The target is a PD(D/E)XK endonuclease domain-containing protein from Stanwilliamsviridae: MDRKTKGRLGELKVLAHLTELGYELYTPFADNSKFDVVAYKNGLLSRVSVKFTSEKTRNGKSWSVTIKQVSRRNDGAVKVDRFDHNAYDILAVYIGPEDRVVLVPTSSFTATTALTIPVMEGDLQV

The starting design is a 65-residue minibinder: QYPLTEEQKEYVLALIEESGVKLSDSLVQNLFTVFQIFADQNGLDNVEVDNKAEDFVKKFIAMVQ

The site centers on two stretches of target strand, Arg100 to Pro105 and Leu115 to Pro118, and the short helix and loop between them. The binder lays its second helix across this surface, while its third helix passes target Pro105 and ends near Lys41 and Asn42. All structures and binding effects described here come from computation, with no measurement behind them. Each mutant carries one mutation in the binder and is compared with the parent, the best design up to that point.

The first mutation, p.Gln65Asn, shortens the binder's terminal residue, whose backbone hydrogen-bonds to target Lys41 and Asn42. Predicted binding is essentially unchanged, and the parent stays. Asparagine only grazes those two residues, so the bonds at this chain end probably contribute little.

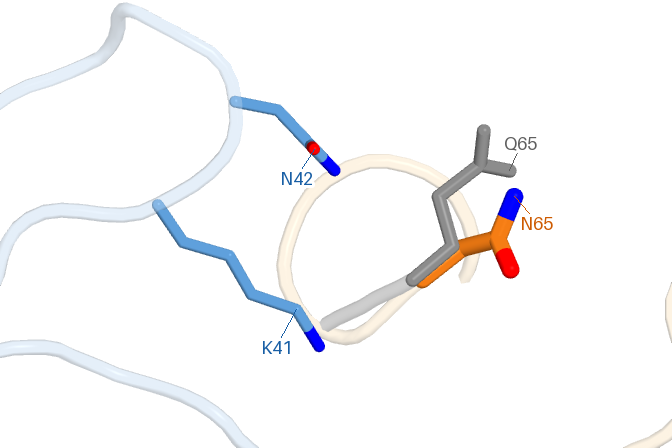
The p.Gln65Asn site beside target Lys41 and Asn42, with the old side chain gray, the new one orange and target residues blue. The close-ups each come from a single predicted structure, whose polar contacts are dashed; only those that persist from model to model count as bonds in the text.

In the third helix, p.Phe60Trp enlarges a ring that rests on target Pro105. The modelled interaction gets stronger, and this mutant becomes the parent. Tryptophan keeps the proline contact and adds a hydrogen bond to the target's Leu103 backbone, which the phenylalanine ring cannot donate. That may explain the gain, although other contacts move too: binder Gln1 bonds to target Thr116, and binder Asn30 turns from Val102 and Leu103 toward Arg100.

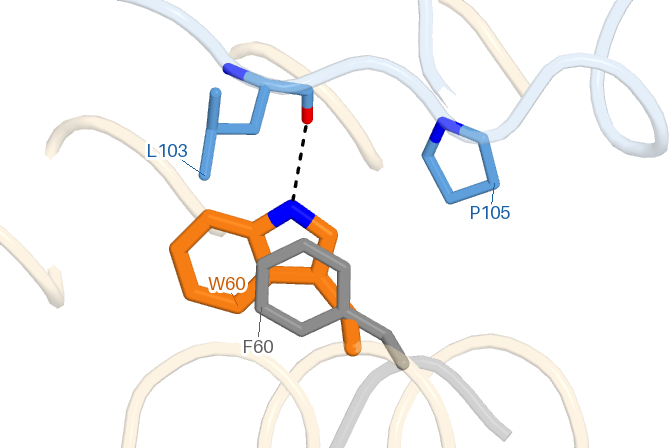
The p.Phe60Trp site with target Leu103 and Pro105.

Thr33, in the second helix, hydrogen-bonds to target Arg100. Lengthening it with p.Thr33Gln is predicted to weaken binding. Glutamine retains that bond, reaches target Ile117 and Met120, and bonds to the Pro118 backbone, so its own contacts do not explain the loss. It may crowd binder Asn30, which loses its hold on target Arg100 and Val101.

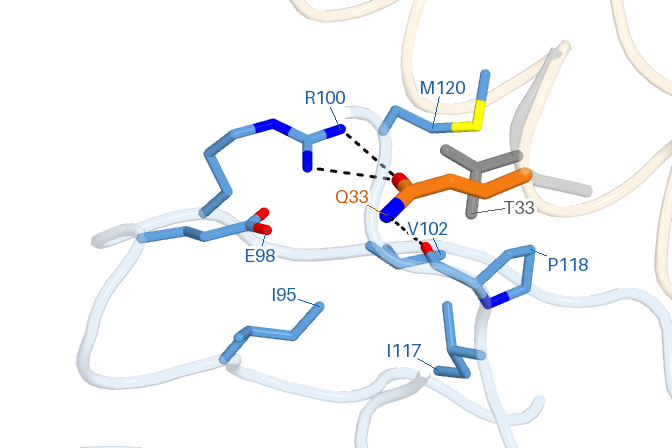
The p.Thr33Gln site with target Arg100, Ile117, Pro118 and Met120.

The mutation p.Phe56Met replaces a third-helix ring lying against target Pro105 and Ser108. Predicted binding is weaker. Of those two, methionine touches only Ser108, and a flexible chain probably fills this space less well than a broad, rigid ring.

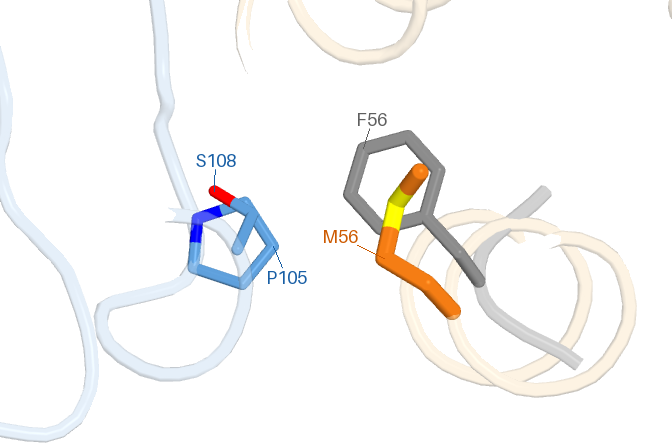
The p.Phe56Met site with target Pro105 and Ser108.

Farther along that helix, p.Ala62Gln alters a residue that hardly meets target Lys41. The mutation is predicted to be tolerated, without benefit, and is not kept. Glutamine remains just as peripheral.

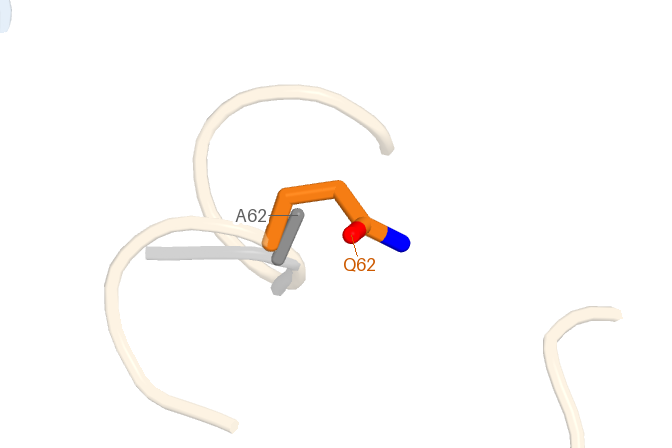
The p.Ala62Gln site, with no target residue near enough to be drawn.

In the binder's opening loop, Pro3 only brushes target Glu121. The mutation p.Pro3Arg is predicted to be advantageous, giving a new parent with both Arg3 and Trp60. Arginine packs against target Pro118 and hydrogen-bonds to the backbones of Lys61 and Val119, so its reach probably gives the loop an anchor. Binder Asn30 also returns to target Val102 and Leu103.

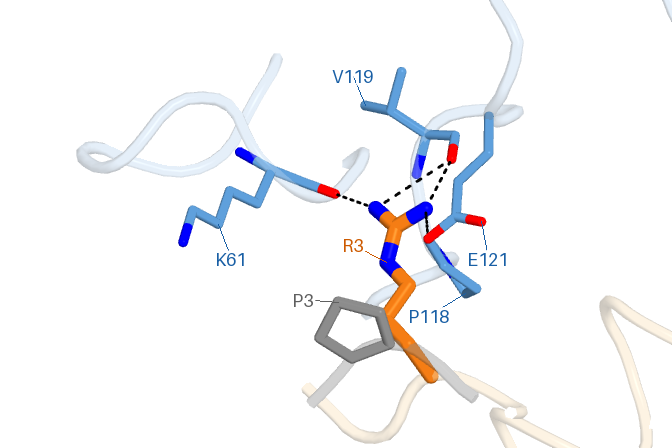
The p.Pro3Arg site with target Lys61, Pro118, Val119 and Glu121.

Next, p.Arg3Ser puts a small polar residue in place of that arginine, the partner of target Lys61, Pro118 and Val119. The modelled interaction gets weaker. Serine makes no lasting contact, and binder Gln1 loses target Thr116 and Pro118, suggesting that position 3 helps hold the whole loop in place.

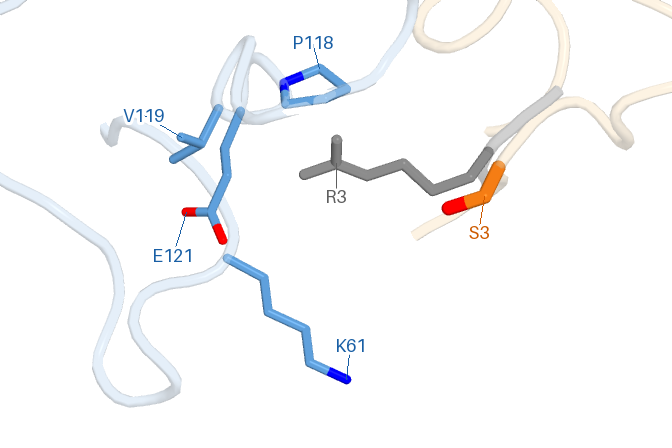
The p.Arg3Ser site with target Lys61, Pro118, Val119 and Glu121.

Asn30, in the second helix, lies against target Val102 and Leu103 and hydrogen-bonds to the Leu103 backbone. With p.Asn30Trp, predicted binding is far weaker. No reliable binding arrangement emerges, so there are no new contacts to interpret. A bulky ring is plausibly a poor substitute for a small amide that pairs with a strand's backbone.

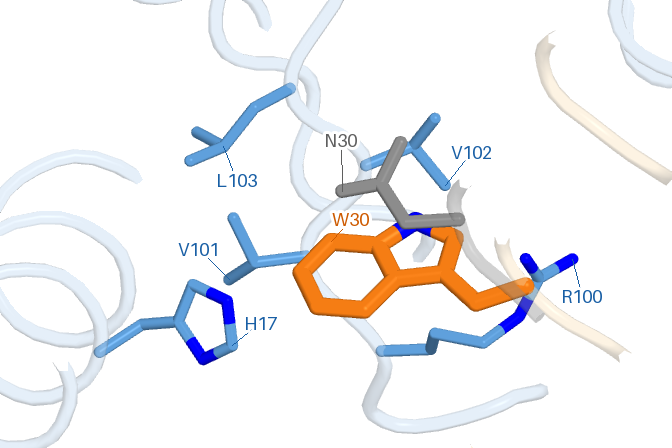
The p.Asn30Trp site with target Arg100, Val101, Val102 and Leu103.

The mutation p.Gln41Tyr falls later in the same helix, where glutamine packs against target Phe109 and Leu115 and hydrogen-bonds to the Thr110 side chain and the Thr110 and Ala111 backbones. It is predicted to be damaging. Tyrosine keeps the packing and touches Ala111, but bonds to Thr116 instead. Its ring apparently cannot replace an amide that both donates and accepts hydrogen bonds along the target loop.

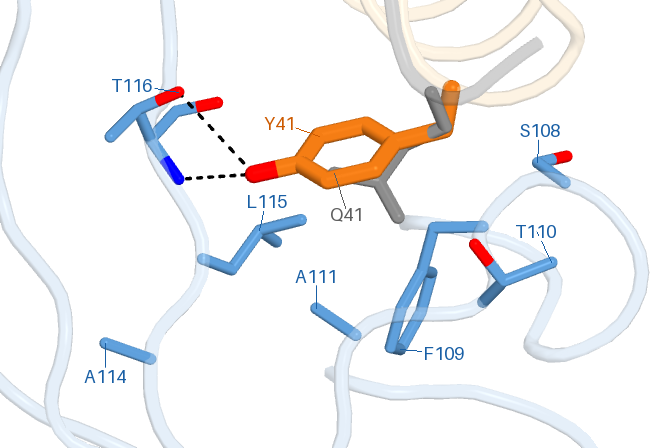
The p.Gln41Tyr site with target Phe109, Thr110, Ala111, Leu115 and Thr116.

Binder Ile37 sits among target Val104, Ile117 and Pro118, and p.Ile37Gln makes it polar. The modelled interaction gets much weaker. Glutamine merely skims the surrounding residues, and binder Arg3 and Gln36 both lose target Pro118. This hydrophobic patch probably needs close nonpolar packing and offers an amide little in return for shedding water.

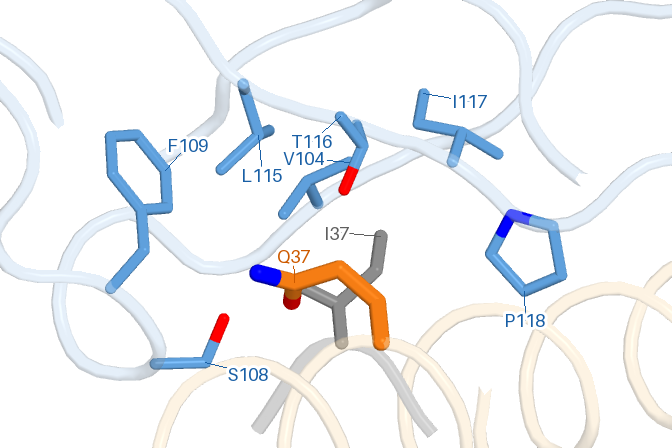
The p.Ile37Gln site with target Val104, Leu115, Ile117 and Pro118.

Back in the opening loop, p.Arg3Leu removes the charged group from the residue that bonds to target Lys61 and Val119 and packs against Pro118. Predicted binding holds about level, and the parent keeps arginine. Leucine preserves only the Pro118 contact, and the salt bridge from binder Lys9 to target Glu121 also disappears. Taken with proline and serine, this suggests that covering Pro118 matters more than charge or hydrogen bonding.

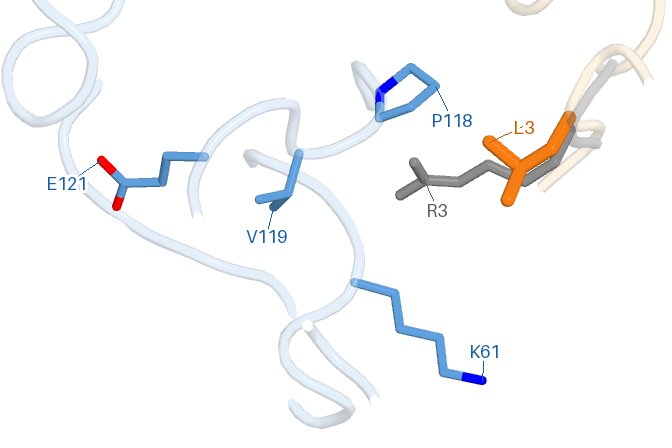
The p.Arg3Leu site with target Lys61, Pro118, Val119 and Glu121.

The mutation p.Asn30Leu exchanges the amide beside target Val102 and Leu103 for a hydrocarbon of similar size. It is predicted to be severely damaging, and the binder cannot be placed with confidence. Bulk alone is therefore unlikely to explain the tryptophan result, and the amide's hydrogen bonding seems important.

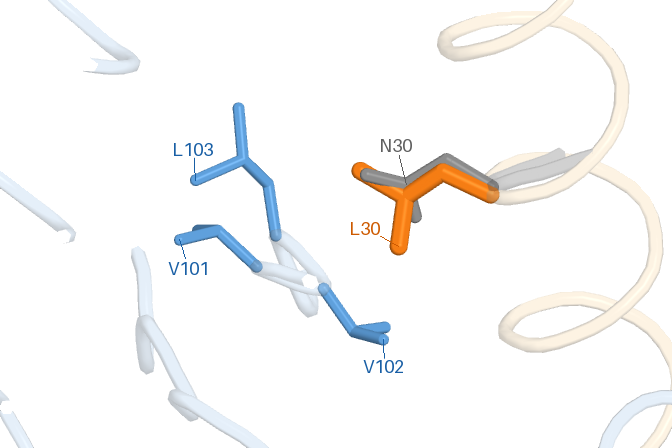
The p.Asn30Leu mutant laid onto the parent's pose, with target Val101, Val102 and Leu103.

At the binder's amino terminus, Gln1 hydrogen-bonds to target Ser62 and Thr116 and touches Pro118. The mutation p.Gln1Leu is predicted to weaken binding. Leucine retains the proline contact but neither bond, which suggests that the two target hydroxyl residues favor a polar partner.

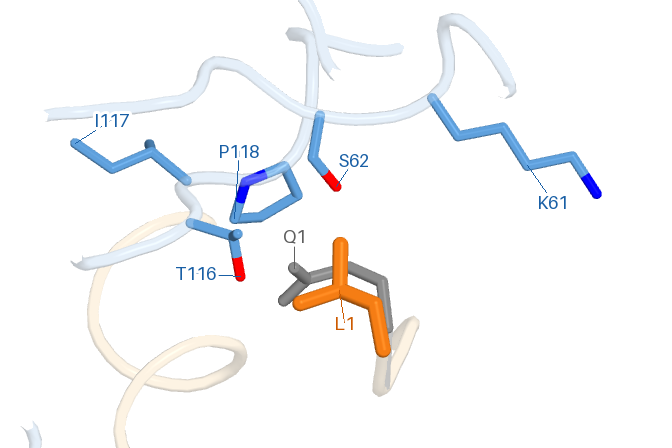
The p.Gln1Leu site with target Ser62, Thr116 and Pro118.

With p.Gln41Asn, the amide that bonds to target Thr110 and Ala111 moves one carbon closer to the binder's helix. Predicted binding is much weaker. Asparagine still bonds to Thr110 and packs against Ser108 and Phe109, but loses Ala111 and Leu115, while binder Arg3 loses target Lys61 and Pro118. The shorter reach may shift how the binder sits.

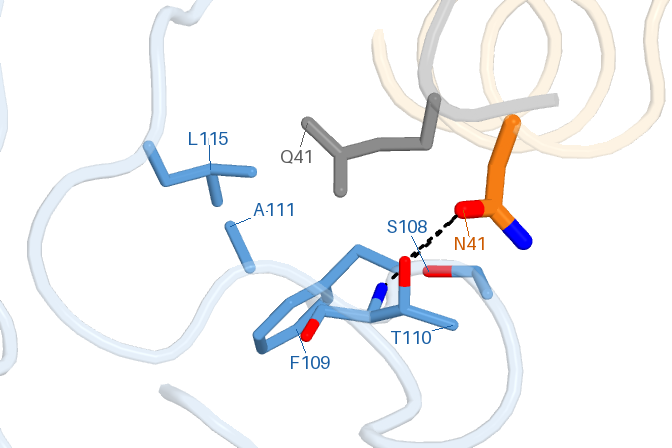
The p.Gln41Asn site with target Ser108, Phe109, Thr110, Ala111 and Leu115.

Early in the second helix, p.Leu27Phe enlarges the side chain facing target Leu21. The modelled interaction weakens. Phenylalanine still meets Leu21, but binder Met63 loses target Tyr23 and Ile90, and binder Val64 loses Lys41. The ring may be nudging the end of the third helix away.

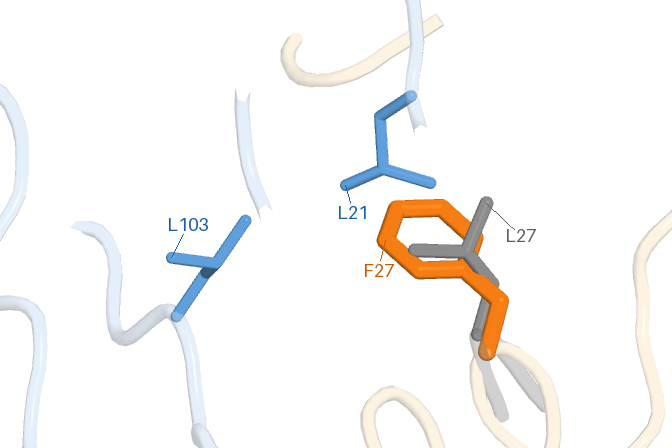
The p.Leu27Phe site with target Leu21 and Leu103.

The mutation p.Asn30Ile places a branched hydrocarbon where asparagine packs on target Val102 and bonds to the Leu103 backbone. It is predicted to weaken binding sharply. The binder adopts a different pose, in which isoleucine has no stable target contact. Like tryptophan and leucine, it lacks the small amide that appears to position the helix against the strand.

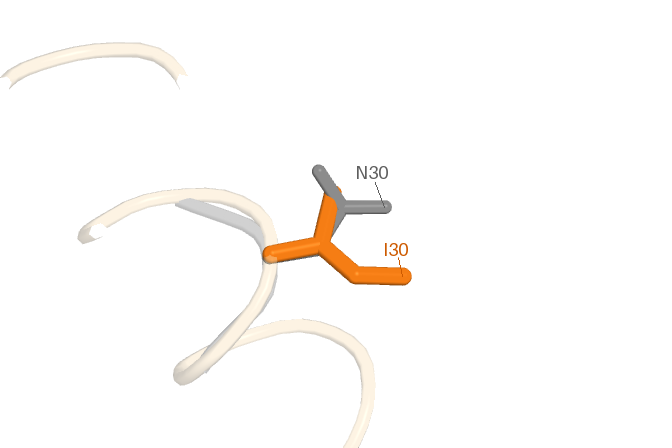
The p.Asn30Ile site with the old binder laid onto the new pose, and no target residue near enough to be drawn.

With p.Gln41Ser, a short hydroxyl side chain replaces the glutamine that touches target Phe109, Thr110, Ala111 and Leu115. Predicted binding is weaker. Serine keeps only the Phe109 contact. All three replacements here lose the Ala111 backbone bond, suggesting that both glutamine's length and its amide matter, though the contacts do not explain why asparagine fares worst.

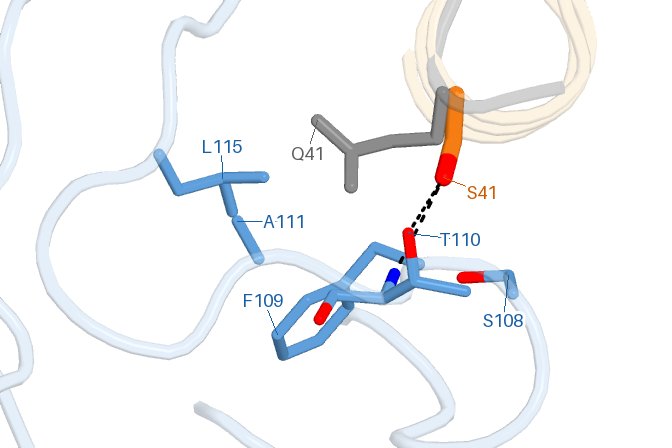
The p.Gln41Ser site with target Phe109, Thr110, Ala111 and Leu115.

The best design overall carries p.Pro3Arg and p.Phe60Trp. Its interface is modelled with confidence, and its predicted binding is far stronger than that of the starting design: QYRLTEEQKEYVLALIEESGVKLSDSLVQNLFTVFQIFADQNGLDNVEVDNKAEDFVKKWIAMVQ

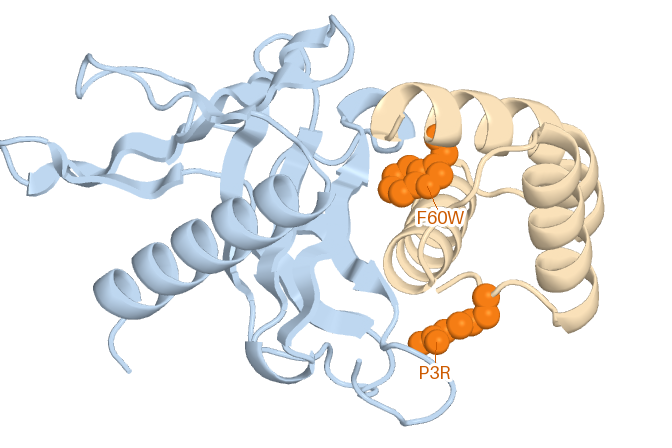
The whole final complex, with the target pale blue, the binder pale orange and the side chains of Arg3 and Trp60 as orange spheres.

Against this target, the predictions favor a second helix that sets nonpolar Ile37 on target Val104, Ile117 and Pro118, flanked by two amides: Asn30 at the strand around Leu103, and Gln41 at the Thr110 and Ala111 loop. These three binder positions show the largest predicted losses. In the third helix, the predictions favor aromatic rings at 56 and 60, near target Ser108 and Pro105. Tryptophan is preferred at 60, although its bond to target Leu103 does not persist in the final model. In the opening loop, they favor polar Gln1 and a side chain at 3 long enough to cover target Pro118, either arginine or leucine.

The predictions disfavor hydrophobic residues at binder positions 1 and 30, a polar residue at 37, a shorter or aromatic one at 41, and the larger side chains tried at 27 and 33. The mutations at peripheral positions 62 and 65 make little predicted difference.